The target is UPF0250 protein BJN45_02125, a small bacterial protein. Its binding site spans exposed strands, where hydrophobic side chains lie beside lysines, together with neighbouring loops and the end of a helix.

Target sequence: MASYKDTLLEFPCDFPLKIMGKAHDELAQVVLTIVTRHAPDFDGASMEMRASSGGNYLSLTCTVVATSKPQLDALYTDLTAHPLVKVVL

Starting antibody Fv: VH: QVQLVQSGAEVKKPGASVKVSCKASGYTFTRSFINWVRQAPGQGLEWMGEIYVEYGQPYYDEKFQGRVTMTRDTSISTAYMELSRLRSDDTAVYYCARDLFDTPLNLDYWGQGTTVTVSS VL: DIQMTQSPSFLSASVGDRVTITCRASQSVSSNLAWYQQKPEKAPKRLIYKASNLDSGVPSRFSGSGSGTEFTLTISSLQPEDFATYYCQQDLTLPQTFGQGTKLEIK

Predicted complex (target, then binder):
């Protein structure tokens, strides 16, 4: 697992964000809204979604073009503040 | 058998810190959340936060933000909750409880509880 | 935050009675609601998960129902070992929240 906090990144780069929350119909839309706010060029159709083996959680992967550490900091802050989001990698 | 075994009772003075441990056995510790819940004498259950064990990523209830730290050591299957700047209304029984990532069994096993008494 | 309100807060009943405890969420929690039983000086024990699923080893006299904002726990024929405090809990959104509890005592 790579975290932008644990690695030296050269910007711009493709950065895979992993977001997990309880299974809920609105989780994908919430994540998309937040991601596009900070990465307006993100293509929502490219978002990957997987359910956990028991269907309890959803895991979403958004590969964004990261342009700076402050951008990633803001993105993580907004994602982790949302009540439906339990984990952001 | 699934078990969560907590550290023993603590008596603390106001302003001190307490660190409670929760040792897990009988299941895959890393594919789970450990939740911390407290209960003041005669009161209901109060959720404090959780930690996703695999990556050590915590979430804290706003009420405890800035005073609580949740960590884990995967090599000994143990989670920790530390509460700082204790005050008398932090007197409570503190529980750990697991939530498995891969099953819909939220808070299915609880530790036995750790009594923390804060008195002058 | 989603507030969970249980009613009643206190209930006195006799062995053999049918008991219903309700839990109301301030906004929808879908079916992400669990029920716990707690006896004095013991950790809570989960009875029901996902609103209506009976946990393994829990007697069939316990049942749960509801979705969205309104949920019930029912004990169809109260037994002596059922006198305890009962809590509902939502786990859809962070922070997770518990109801204030319902203390069930023998009449």

Antibody residues carry H: for the heavy chain or L: for the light chain, target residues have no prefix, and numbering is sequential along each chain. All structures were modelled and all effects judged from computed interface scores, with nothing measured experimentally. Each mutant was built on, and compared with, the best design so far, called the template.

The first mutant, L:Leu92→Tyr, was predicted to improve binding and became the template. In CDR-L3, leucine had rested against His24 and Leu84, whereas tyrosine kept His24 but left Leu84. Elsewhere, H:Gln57 gained a hydrogen bond to the Lys86 backbone and H:Phe101 reached Val87, while H:Asp99 lost its salt bridge to Lys22. The benefit may therefore have come from a wider readjustment.

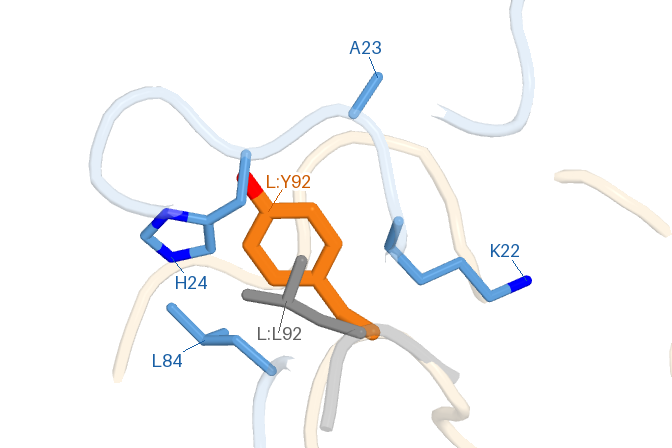
L:Leu92→Tyr beside Lys22, Ala23, His24 and Leu84, with the old side chain gray, the new one orange and target residues blue. Each close-up shows one of several predicted models, with close polar atoms joined by dashes; some don't hold up in repeat predictions, and the text doesn't count them.

H:Asn106→Gly came out far ahead in the prediction and was carried forward. Neither residue at this CDR-H3 position held a lasting contact with the target, but the backbones of H:Phe101 and H:Pro104 gained hydrogen bonds to Tyr57 and Lys22, respectively. Glycine permits unusual backbone angles, which may have let the loop settle against the site.

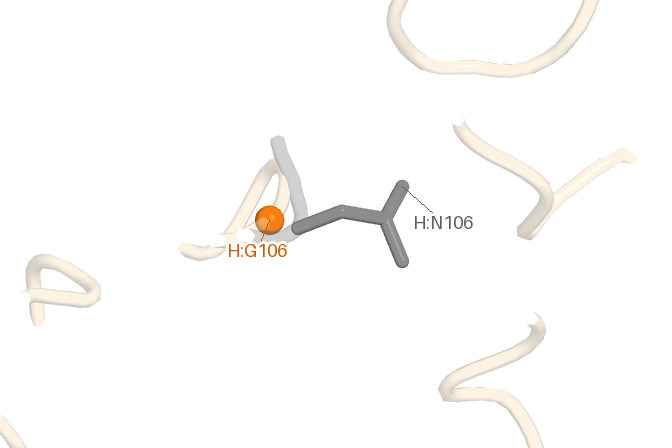
H:Asn106→Gly, with no target residue near enough to be drawn.

H:Phe101→Tyr was a far poorer predicted binder and was discarded. The CDR-H3 phenylalanine had lain against Tyr57 and Val87. The mutant could not be placed reliably on the target, so its contacts are unknown, but burying a hydroxyl in this largely nonpolar patch was plausibly costly.

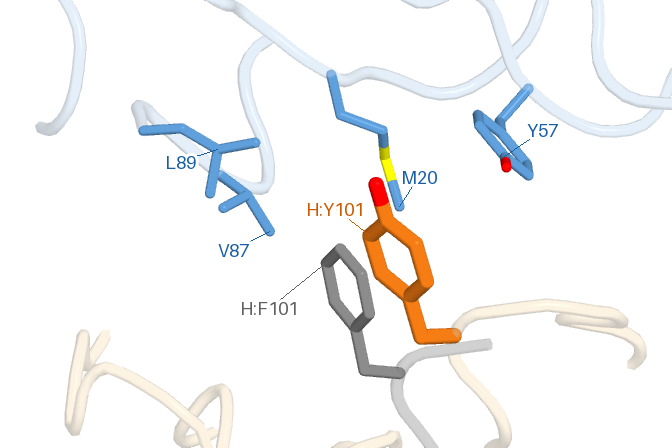
H:Phe101→Tyr with Met20, Tyr57, Val87 and Leu89.

H:Phe101→Tyr/H:Pro104→Gly was predicted to bind far worse, leaving the template unchanged. Proline had leaned on Asn56 and Tyr57 and bonded to Lys22 through its backbone. Again no dependable binding mode emerged, so any flexibility added by glycine did not rescue the tyrosine.

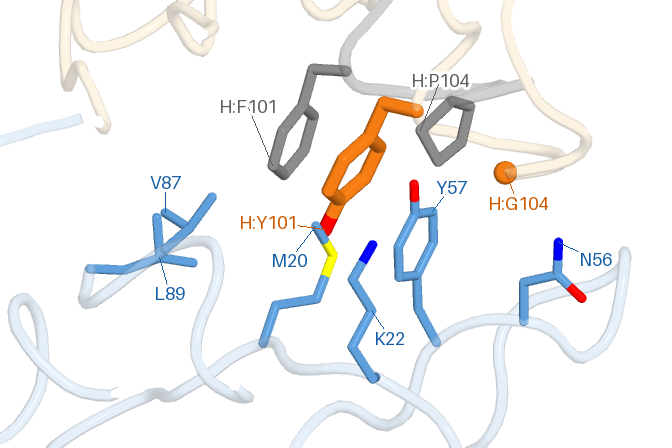
H:Phe101→Tyr/H:Pro104→Gly with Met20, Lys22, Asn56, Tyr57 and Val87.

H:Phe33→Gln was far inferior by the score and was dropped. This CDR-H1 ring had covered Lys86 and Val87, and without it the antibody's placement was uncertain. A flexible, polar glutamine probably could not replace a broad hydrophobic face against the strand.

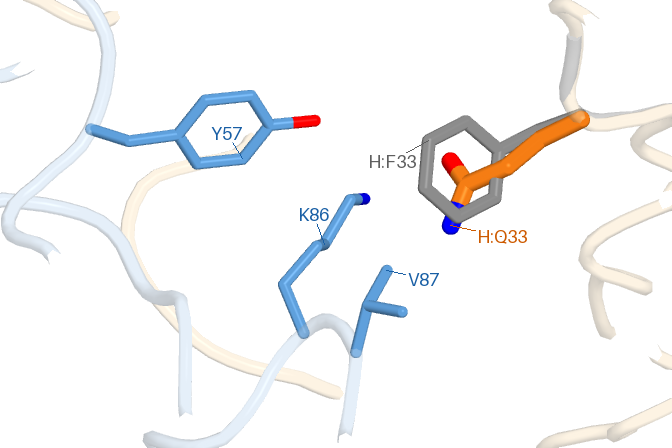
H:Phe33→Gln laid onto the template's pose, near Tyr57, Lys86 and Val87.

H:Gln57→Val/H:Leu105→Ser/L:Tyr92→Leu was a better predicted binder and became the template. In CDR-H2, valine gave up glutamine's hydrogen bonds to the Lys86 and Val88 backbone and only grazed Val87 and Leu89. Serine, like the leucine before it, just brushed Asn56, while the restored L:Leu92 again met His24 and Leu84. The antibody shifted, bringing H:Phe33 onto Tyr57 and H:Tyr52 onto Met20 and Leu89. This packing may have outweighed the lost bonds, though no single mutation can take the credit.

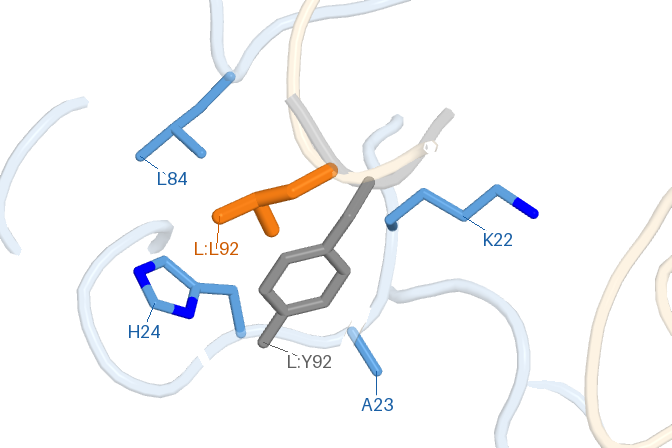
L:Tyr92→Leu beside Lys22, Ala23, His24 and Leu84.

H:Leu100→Glu/H:Thr103→Asp was predicted to impair binding and was not kept. A backbone hydrogen bond to Asn56 moved from H:Leu100 to the new H:Asp103, and H:Asp102 gained one to the Ser53 backbone. These contacts do not explain the decline, but crowding more carboxylates into an already acidic CDR-H3 may have been unfavorable.

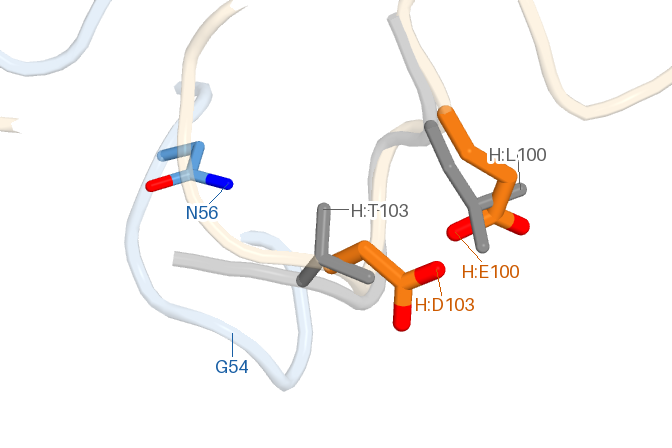
H:Leu100→Glu/H:Thr103→Asp near Gly54 and Asn56.

H:Tyr52→Glu/L:Leu94→Lys came out ahead in the prediction, and both mutations entered the template. In CDR-H2, glutamate still lay against Val87 and Leu89 but did not reach Met20. In CDR-L3, lysine kept the main-chain bond to Pro83, traded packing against Lys86 for Pro83 and Val85, and added hydrogen bonds to the backbone of Thr80, His82 and Val85. Carbonyls exposed at the end of a helix suit a positive amino group, making lysine the likelier contributor, although it was not tested alone.

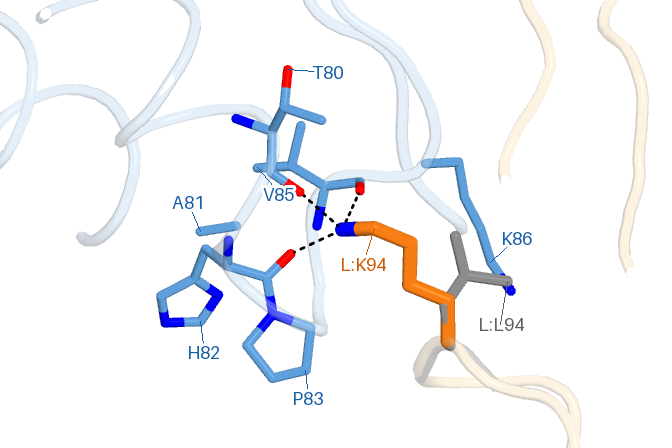
L:Leu94→Lys among Thr80, Ala81, His82, Pro83, Val85 and Lys86.

H:Tyr55→Leu/H:Phe101→Trp/H:Asp102→Phe was predicted to bind far worse and was set aside. In the template, H:Tyr55 had covered Leu89, H:Phe101 had nestled against Met20 and Tyr57, and H:Asp102 had hydrogen-bonded to Ser53. The mutant gave no trustworthy model of the complex. Adjacent enlarged side chains may have overfilled the space around CDR-H3, but the effects cannot be separated.

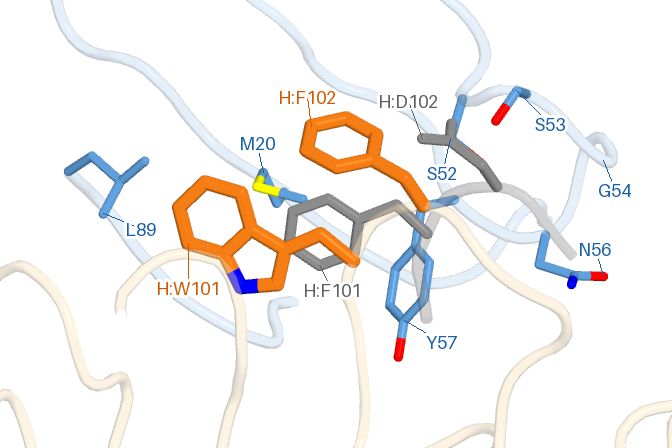
H:Phe101→Trp/H:Asp102→Phe with Met20, Ser52, Ser53, Gly54 and Tyr57.

H:Thr103→Gly/L:Lys94→Pro/L:Gln96→Ile fell far behind in the prediction, so the template stood. Glycine gained a backbone bond to Asn56, and isoleucine lost glutamine's faint contact with Lys86. Proline merely skimmed Pro83 and Lys86, forfeiting all of lysine's hydrogen bonds. Having neither a backbone NH nor a side-chain donor, it probably accounted for much of the loss.

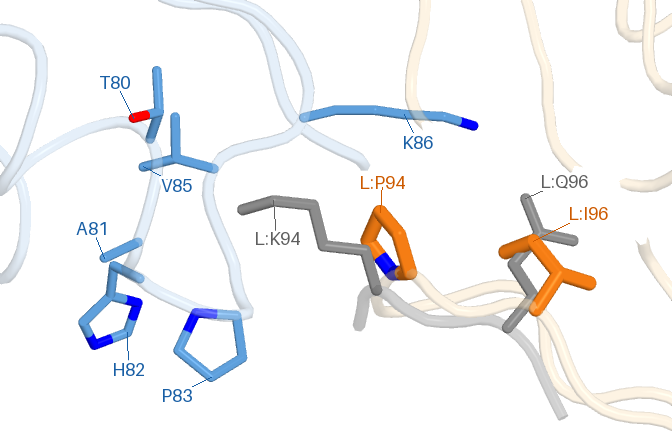
L:Lys94→Pro/L:Gln96→Ile beside Thr80, His82, Pro83, Val85 and Lys86.

H:Pro104→Gly on its own was a poorer predicted binder and was not retained. Proline had only lightly touched Gly54 and Asn56, and glycine added a backbone bond to Asn56. However, H:Asp99 switched its salt bridge from Lys22 to Lys86 and lost its bond to Asn56, while H:Phe33 left Tyr57. Proline's rigidity seems to have helped position its neighbours.

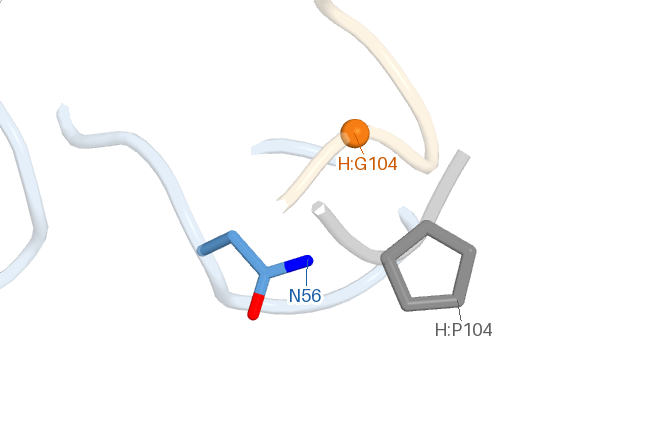
H:Pro104→Gly near Asn56, with the template laid onto the mutant's pose.

H:Glu52→Met came out about level in the prediction, and glutamate stayed. Methionine kept the contacts with Val87 and Leu89 and extended to Met20, while L:Lys94 lost its bond to His82. As with the earlier tyrosine, reaching Met20 from here brought no evident advantage.

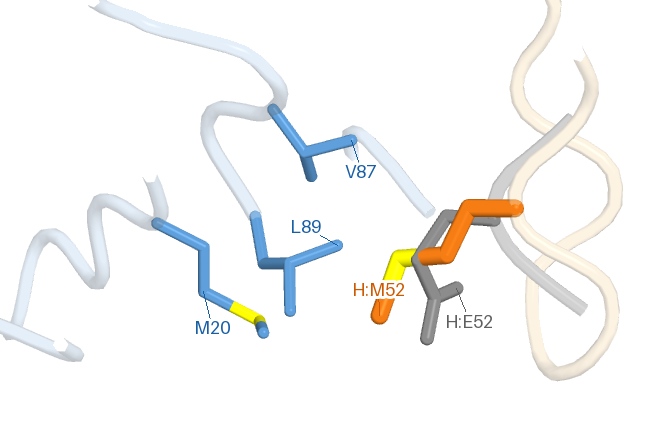
H:Glu52→Met with Met20, Val87 and Leu89.

H:Asp102→Phe/L:Thr93→Trp was predicted to impair binding greatly and was discarded. Phenylalanine lost aspartate's hydrogen bond to Ser53 and scarcely met that polar loop. Tryptophan lay on Pro83 and Leu84 as threonine had, its bulk finding no new partner, and neighbouring L:Lys94 lost its bond to His82. Either mutation, or both, could have been responsible.

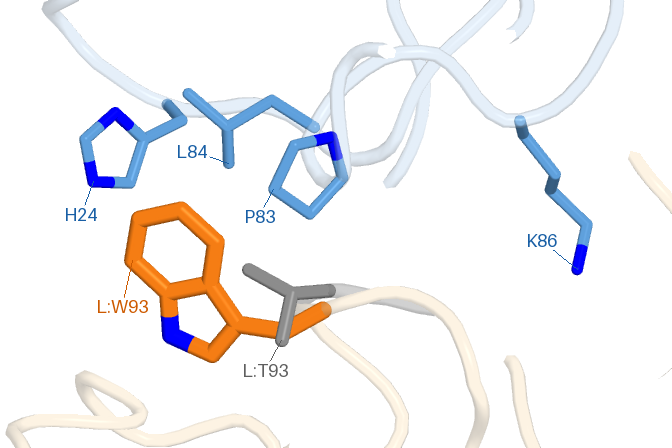
L:Thr93→Trp near His24, Pro83, Leu84 and Lys86.

L:Ser30→Pro left predicted binding essentially unchanged and was not adopted. Both residues only brushed His24, although L:Thr93 slipped off Leu84 in the mutant. This CDR-L1 position was probably too peripheral to matter much.

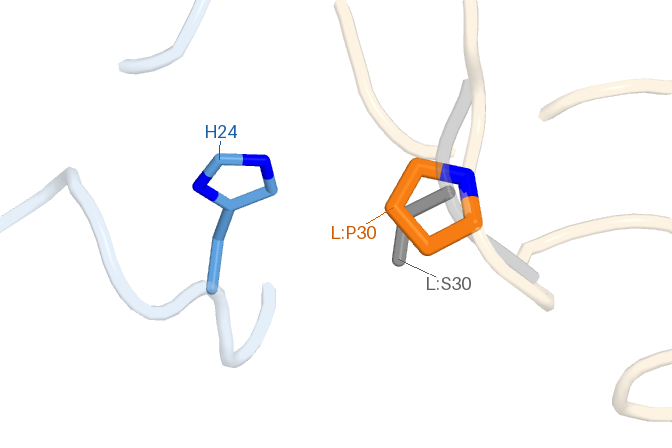
L:Ser30→Pro beside His24.

H:Asp99→Val/H:Phe101→Gln was far inferior by the score and did not replace the template. Valine still touched Tyr57 but could form neither aspartate's salt bridge with Lys22 nor its hydrogen bonds to Asn56 and Tyr57. Glutamine kept Met20 but lost Tyr57 and the backbone bond to Ser52. New hydrogen bonds from H:Ser105 and L:Asn32 to Lys22 apparently could not make up for the missing charge and ring.

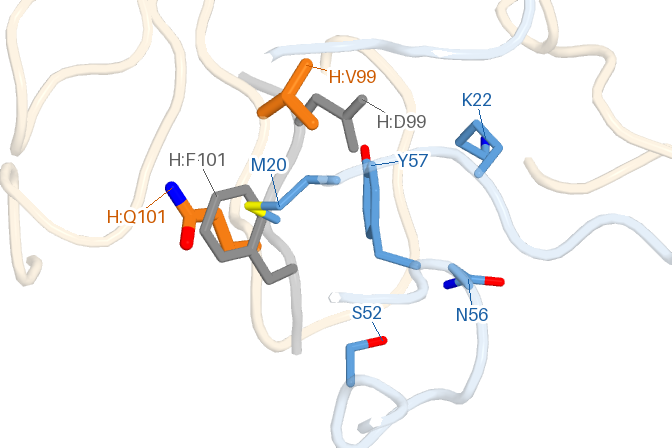
H:Asp99→Val/H:Phe101→Gln with Met20, Lys22, Ser52, Asn56 and Tyr57.

The best design overall was H:Tyr52→Glu/H:Gln57→Val/H:Leu105→Ser/H:Asn106→Gly/L:Leu94→Lys, which was predicted to bind far better than the starting antibody.

Its sequence: VH: QVQLVQSGAEVKKPGASVKVSCKASGYTFTRSFINWVRQAPGQGLEWMGEIEVEYGVPYYDEKFQGRVTMTRDTSISTAYMELSRLRSDDTAVYYCARDLFDTPSGLDYWGQGTTVTVSS VL: DIQMTQSPSFLSASVGDRVTITCRASQSVSSNLAWYQQKPEKAPKRLIYKASNLDSGVPSRFSGSGSGTEFTLTISSLQPEDFATYYCQQDLTKPQTFGQGTKLEIK

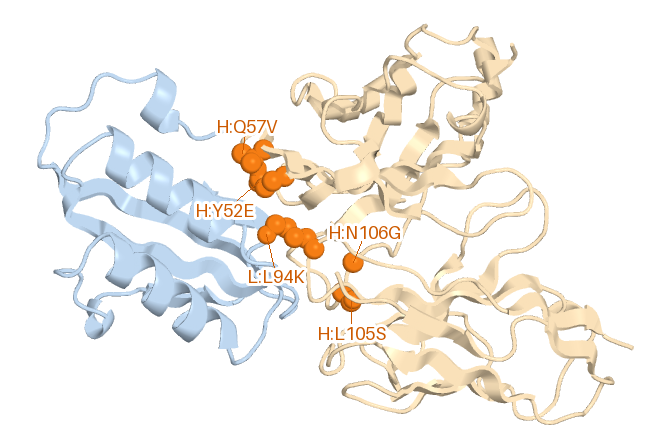
The final complex, with the target pale blue, the antibody pale orange and side chains that differ from the start as orange spheres.

Against this target, the predictions favor hydrophobic rings on the exposed strands: H:Phe33 against Tyr57, Lys86 and Val87, and H:Phe101 against Met20 and Tyr57. Around them, the best design paired the acidic H:Asp99 and L:Asp91 with Lys22, offered H:Asp102 to Ser53, and covered His24, Pro83 and Leu84 with L:Leu92 and L:Thr93. The predictions also favor a long, positive hydrogen-bond donor, L:Lys94, at the backbone from Thr80 to Val85, and a CDR-H3 containing both rigid H:Pro104 and flexible H:Gly106, which probably shape the loop.

H:Glu52 and L:Ser30 showed room for variation. By contrast, the predictions argue against polar replacements for either phenylalanine and, on the less direct evidence of combined mutations, against extra bulk or negative charge in CDR-H3, removing the charge of H:Asp99, or putting proline in place of L:Lys94.